# Changing a minibinder against an aldehyde-activating protein

The target is the aldehyde-activating protein of *Dyella japonica*: MPEITKETLRCDCGAIVMKVSGEPVARAVCHCNACRDLYGSSLLMATAWMPEQVEHHGDSAALLDYAHPVRDMHRYSCRRCGELVHGRNRLGMIVIPNARFARHHDGWLPERLMPTMHLFYASRVFDVVDDLPKYLEGWDGPLYT

The starting binder is: QEPLSDDELKEFRRLFAKIFIRKKKATDEELEALLRLAKRFFEFNDDPEDLEEIRKRIGRAVERRNQ

Predicted complex (target, then binder):
Amino acid sequence: MPEITKETLRCDCGAIVMKVSGEPVARAVCHCNACRDLYGSSLLMATAWMPEQVEHHGDSAALLDYAHPVRDMHRYSCRRCGELVHGRNRLGMIVIPNARFARHHDGWLPERLMPTMHLFYASRVFDVVDDLPKYLEGWDGPLYT
Amino acid sequence: QEPLSDDELKEFRRLFAKIFIRKKKATDEELEALLRLAKRFFEFNDDPEDLEEIRKRIGRAVERRNQ
């Protein structure tokens, strides 16, 4: 029988605890403006998960929900330590920044979580040189060449 | 327009991931279901630009299937 991978992620202060099961639905570098604004980074290296793959086991009162002003997208933070722990995209998938996993792996991102593609590359704020496919308009849009 | 039920939204996410993210082959029935669910999802959210993108993605998925 295949064994389901499980990981426990904690925010810096420990108040938020998430149990993440299985494999991510997607592994990507997102260049869209909404992710840039919502996550406060030049681009977002993250994994996407179905909601049933992520269980919250910590102090639910510590989870701060912020809704994007225009898009149906959310980010979630620990109200105690301020750490951004995950988001929710328009489809309701849970989005976990790679840094959350890398911290629990001694600063090294496991291969199973490494990005496989770039999304919304048309909105990039700088060029990235790597061998990954770069989709201009989303998951399977035209490739940047 | 009615919002998608919980079951419909789960199916929409499943088909979206299979066809657009993982790019697996899809049957005509799956492509039709994905389009119907996407149309309702994005029309309810009043986002016609996403509907245009969904139709383009369906076209590319059909092309991949024929390769």

All structures, gains, losses and neutral results here are computed rather than measured.

## K23I and R60Y

What happens when K23I and R60Y replace two positive side chains?

Computed binding drops sharply. Binder Lys23, in a loop, originally rests against target Tyr135 and Asp140 and hydrogen-bonds to the Trp139 backbone, while binder Arg60 forms a salt bridge with target Asp140. The variant cannot be placed reliably on the target, and this result alone singles out neither change.

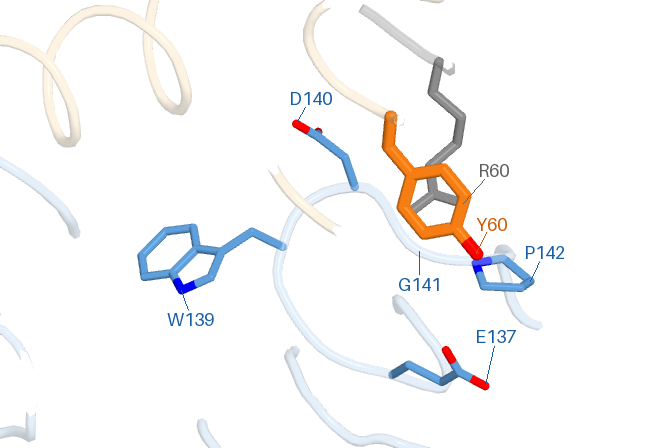
R60Y near target Trp139, Asp140 and Pro142, with the old side chain gray, the new one orange and target residues blue. Only one of the repeated predictions is pictured each time, with dashes for its possible hydrogen bonds; only those that persist from model to model count as bonds in the text.

## A17G and E53P

How does the binder fare with A17G in helix 1 and E53P in helix 3?

It is predicted to bind far worse, with no dependable binding position. Binder Ala17 only grazes target Val25, Met50 and Met93, and binder Glu53 sits near the like-charged target Glu137. Little favorable contact is at stake, so the cause may be the tendency of glycine and proline to destabilize helices.

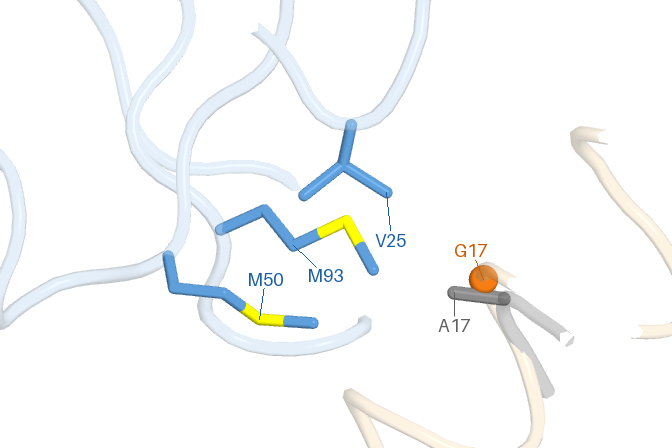
A17G beside target Val25, Met50 and Met93.

## F41Y and R64M

What comes of pairing F41Y with R64M?

The pair is predicted to be harmful. Beforehand, binder Phe41 in helix 2 leans on target Leu91, and binder Arg64 pairs with target Asp140. A hydroxyl beside a nonpolar surface or the missing charge could be responsible, but the variant's placement is too uncertain to tell.

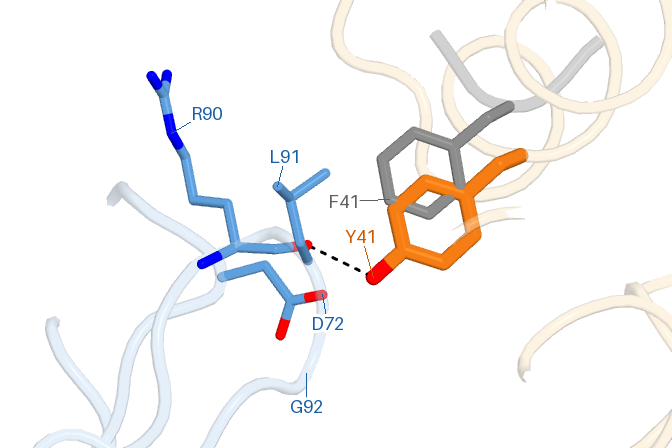
F41Y near target Asp72, Arg90 and Leu91.

## R22H

Does R22H, in helix 1, make a difference?

Computed binding goes up. Binder Arg22 hardly meets target Val25, whereas histidine hydrogen-bonds to its backbone. The shorter, stiffer side chain probably holds a ring nitrogen at a suitable distance. R22H is carried forward in the best design so far.

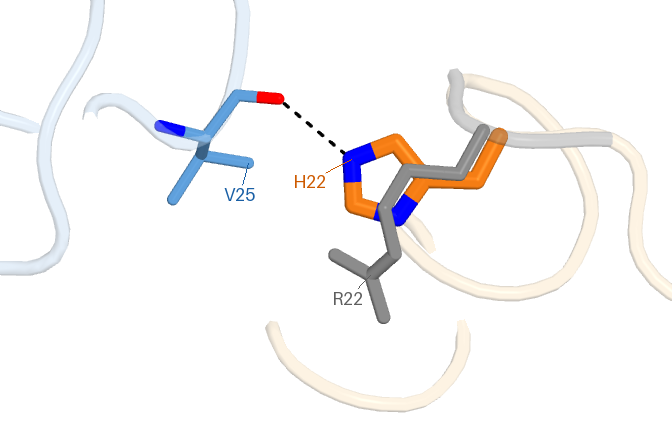
R22H next to target Val25.

## I21F and D50E

What do the larger side chains of I21F and D50E do?

They bring a predicted loss. Binder Phe21 keeps isoleucine's contacts with target Ala26 and Trp139 and adds Met93, while binder Glu50 preserves the salt bridge to target Arg90. Elsewhere, binder Arg57 gains contacts, but binder Asp47 loses its bridge to target Arg90 and binder Arg60 its hydrogen bond to target Asp140. These losses may outweigh the additions.

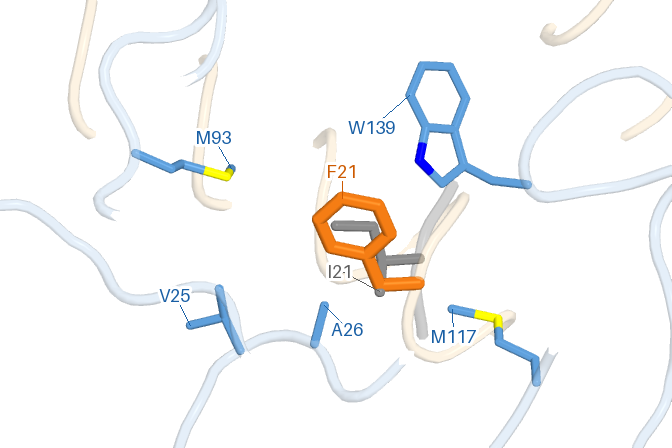
I21F among target Ala26, Met93 and Trp139.

## E53N and R57G

How do E53N and R57G, both in helix 3, turn out?

Together they are predicted to be helpful, and both are kept. Binder Asn53 removes a negative charge from beside target Glu137. Binder Gly57 gives up arginine's packing and salt bridge with target Asp140, and binder Arg60 loses its hydrogen bond there. Relief of repulsion may more than repay this, though neither change is tested alone.

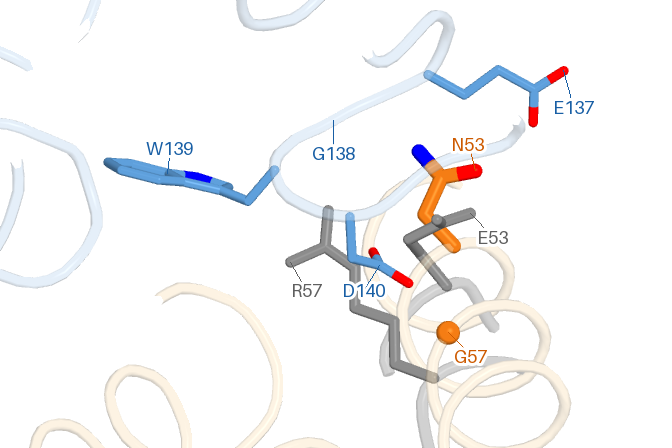
R57G and E53N near target Glu137 and Asp140.

## F16M

What if F16M swaps a ring in helix 1 for a flexible chain?

The predicted loss is large. Binder Met16 touches target Leu91 and Trp139 just as Phe16 does, and binder Phe20 even gains contact with that tryptophan. The contacts do not explain the result; perhaps a flat, rigid ring fills this nonpolar space better.

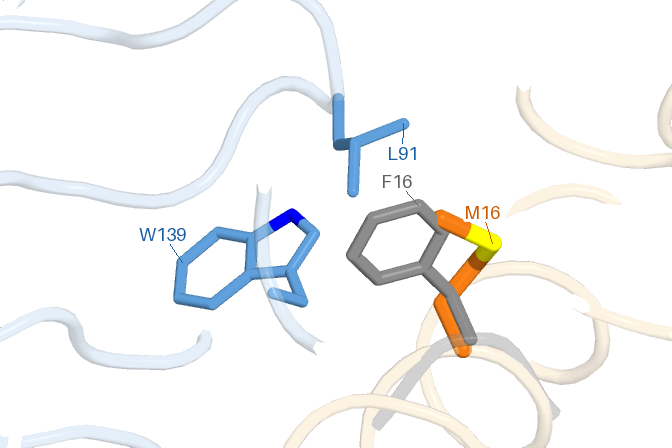
F16M with target Leu91 and Trp139.

## R60Y

What does R60Y do by itself?

It is predicted to be harmless, without a clear gain, and is not kept. Binder Arg60 bridges to target Asp140 and hydrogen-bonds to the Gly141 backbone. Tyrosine instead lies against target Asp140, Gly141 and Pro142, apparently an even trade. This points toward K23I as the problem in the first variant, although the surrounding design now differs.

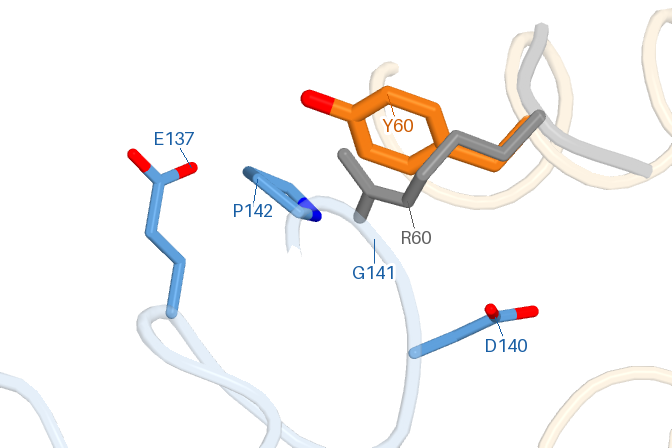
R60Y alongside target Asp140, Gly141 and Pro142.

## R13Y and K23F

How are the aromatic rings of R13Y and K23F received?

Computed binding falls steeply, and no trustworthy arrangement of the complex emerges. In the best design so far, binder Arg13 lies along target Met50, Pro51, Gly92 and Met93 and hydrogen-bonds to the Leu91 backbone. Binder Lys23 bonds to the backbone of target Trp139. Stiff rings probably cannot reproduce the reach of these flexible donors.

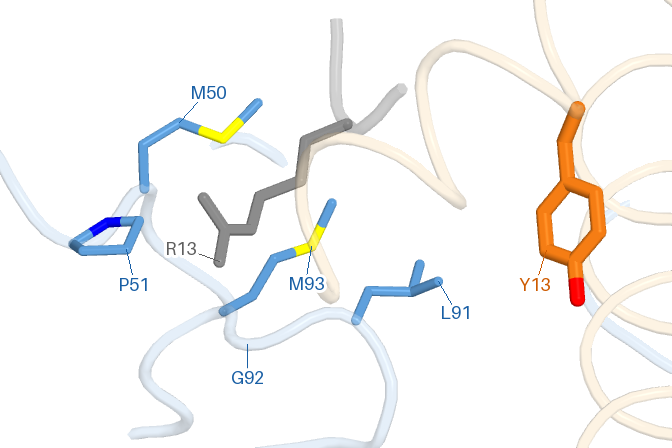
R13Y, with the variant overlaid on the earlier design's pose, near target Met50, Leu91 and Met93.

## F16M and D50A

What happens when D50A accompanies F16M?

The variant is predicted to bind worse. Binder Met16 retains contact with target Leu91 but loses Trp139, and binder Ala50 gives up aspartate's salt bridges to target Arg71 and Arg90. The loss is smaller than with F16M alone, suggesting that those bridges offer little net benefit.

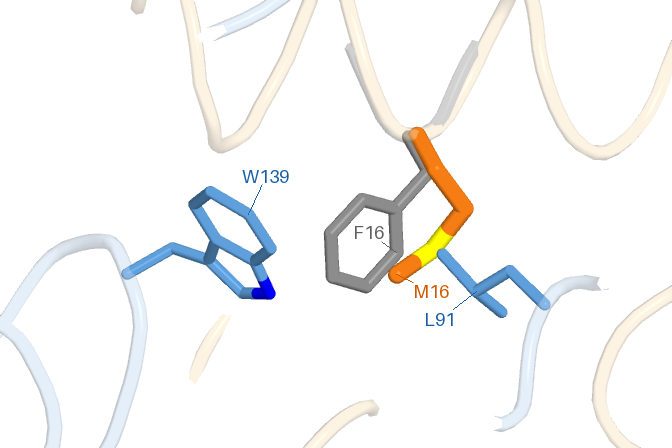
F16M beside target Leu91 and Trp139.

## K23E

What is the effect of reversing a charge with K23E?

Computed binding goes down. Binder Glu23 makes no lasting contact, giving up lysine's hold on target Tyr135, Trp139 and Asp140. Glutamate cannot donate the hydrogen bond to the target's backbone and is probably repelled by the nearby aspartate.

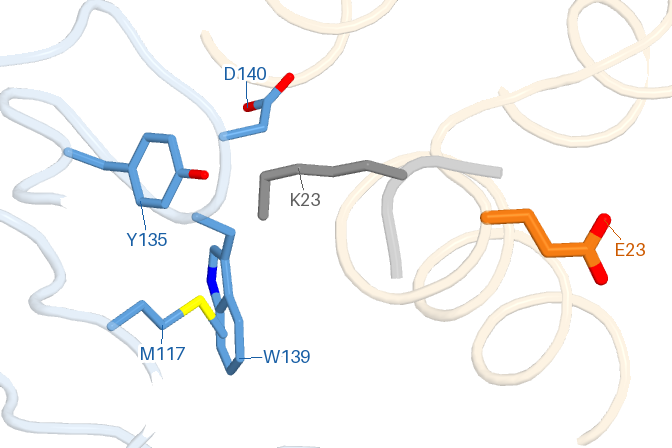
K23E near target Tyr135, Trp139 and Asp140.

## K23V and D47S

How do the loop changes K23V and D47S fare?

They are predicted to be very harmful. Binder Val23 merely brushes target Asp140, lacking lysine's length and hydrogen bond. Binder Ser47 drops the salt bridge to target Arg71, and binder Asp50 loses its own bridge to that arginine. Either change could contribute.

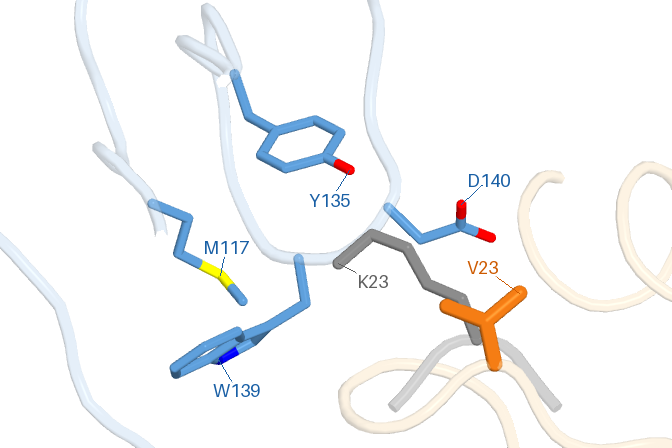
K23V with target Tyr135, Trp139 and Asp140.

## R13I and K56Q

What follows from combining R13I and K56Q?

A large predicted loss follows. Binder Ile13 still meets target Met50 and Met93 but lacks arginine's contacts with Pro51 and Gly92 and its bond to the Leu91 backbone. Binder Gln56 loses lysine's salt bridge to target Glu137. Nonpolar contact alone may be insufficient at position 13, though the two effects cannot be separated.

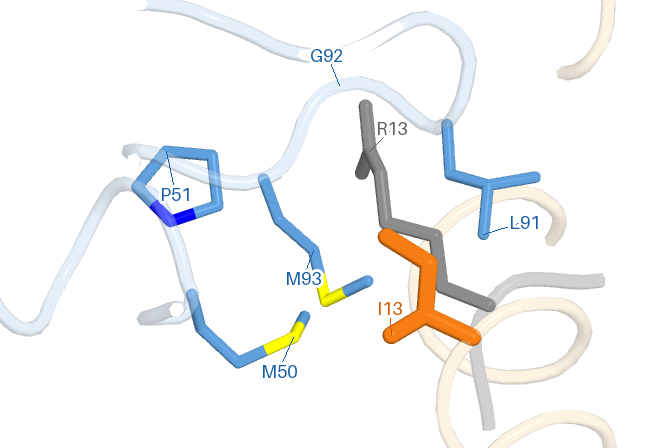
R13I among target Met50, Pro51, Leu91 and Met93.

## I21W and H22W

What do the neighboring tryptophans of I21W and H22W bring?

Computed binding stays about level, so neither is kept. Binder Trp21 adds target Ala48, Met93 and Met117 to isoleucine's partners, and binder Trp22 preserves the backbone bond to target Val25. However, binder Lys23 loses its bond to target Trp139 and its packing against Asp140, which may cancel the benefit.

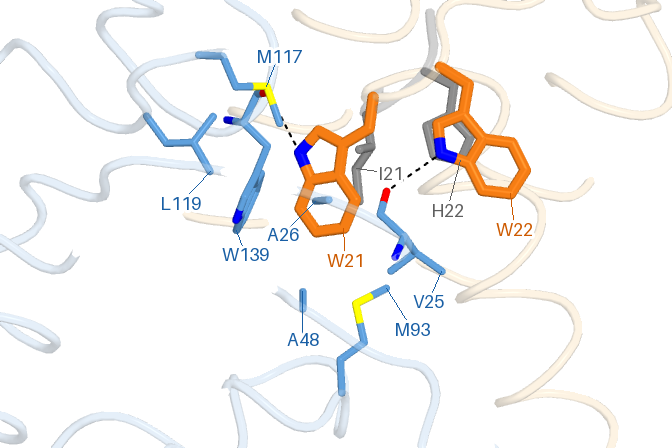
I21W and H22W near target Val25, Ala48, Met93, Met117 and Trp139.

## F12L and D50S

How does the binder respond to the smaller side chains of F12L and D50S?

It is predicted to bind better, and both changes are carried forward. Binder Leu12 contacts target Leu91, as phenylalanine does. Binder Ser50 only skims target Arg90, without aspartate's bridges to Arg71 and Arg90. The contacts do not explain the gain, and neither change can claim it alone.

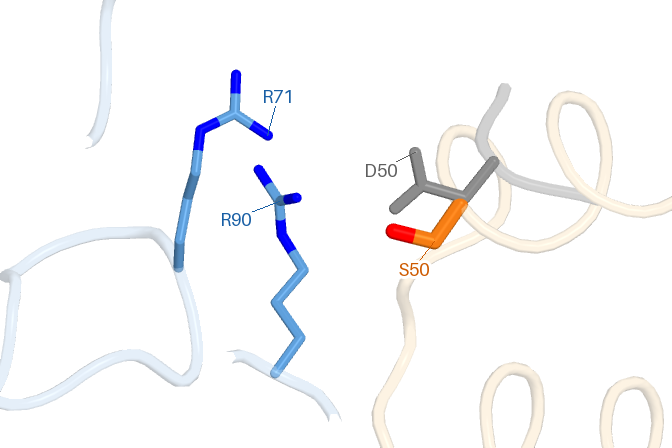
D50S beside target Arg71 and Arg90.

## I21T and K56V

Where do I21T and K56V lead?

Computed binding goes far down. Binder Thr21 keeps target Ala26 and gains Met117 but loses Val25 and Trp139. Binder Lys56 only grazes target Glu137 at this stage, and valine makes no stable contact. A salt bridge to target Asp140 also shifts from binder Arg60 to Lys23. A small polar residue on a nonpolar patch is a plausible, unproven cause.

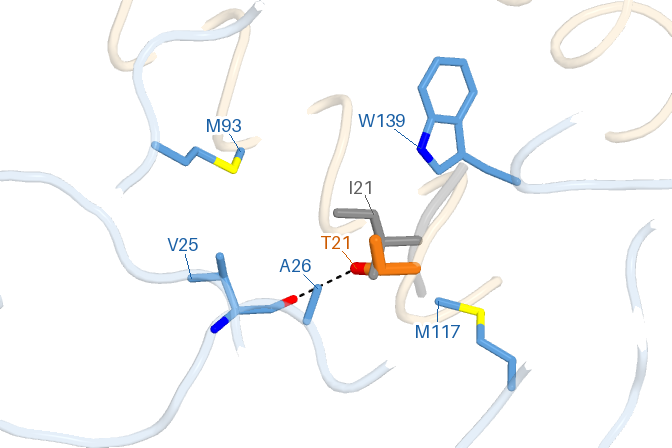
I21T among target Val25, Ala26, Met117 and Trp139.

## The final design

The best design overall carries F12L, R22H, D50S, E53N and R57G. Its interface is modelled with confidence, and it is predicted to bind far better than the start.

Its sequence is: QEPLSDDELKELRRLFAKIFIHKKKATDEELEALLRLAKRFFEFNDDPESLENIRKGIGRAVERRNQ

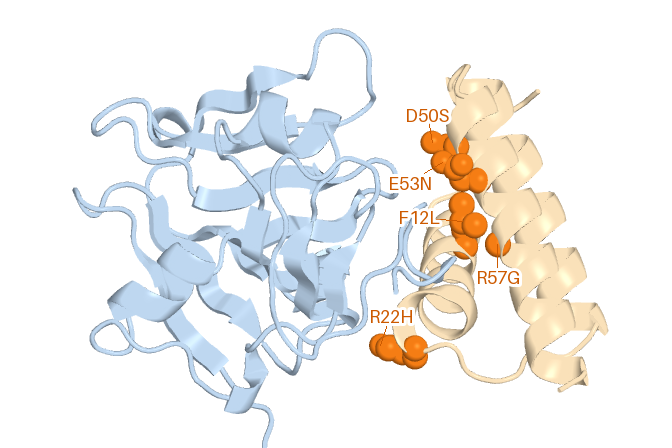
The whole final complex, with the target pale blue, the binder pale orange and side chains that differ from the start as orange spheres.

## What does this target want from a binder?

The predictions favor nonpolar cover for target Leu91 and Trp139. Binder Phe16 spans both, with binder Leu12, Phe41 and Phe42 also meeting the leucine. Binder position 21 suits isoleucine; extra bulk brings no predicted gain in the combinations tried.

They also favor hydrogen bonds to the target's backbone: binder Arg13 to target Leu91, binder His22 to target Val25, and binder Lys23 to target Trp139. Long, positive donors appear best at binder positions 13 and 23, since every variant replacing either is predicted to bind worse, though only Lys23 is changed alone.

Salt bridges seem more negotiable. Binder Arg60 and Arg64 pair with target Asp140, and binder Asp47 and Glu49 with target Arg90 and Arg71, respectively. Yet binder position 60 tolerates tyrosine, and binder Asp50 and Arg57 disappear in variants with predicted gains.

The predictions argue against negative charge near target Glu137 and Asp140 and against methionine at binder position 16. With less certainty, they also disfavor a small polar residue at binder position 21 and proline within helix 3.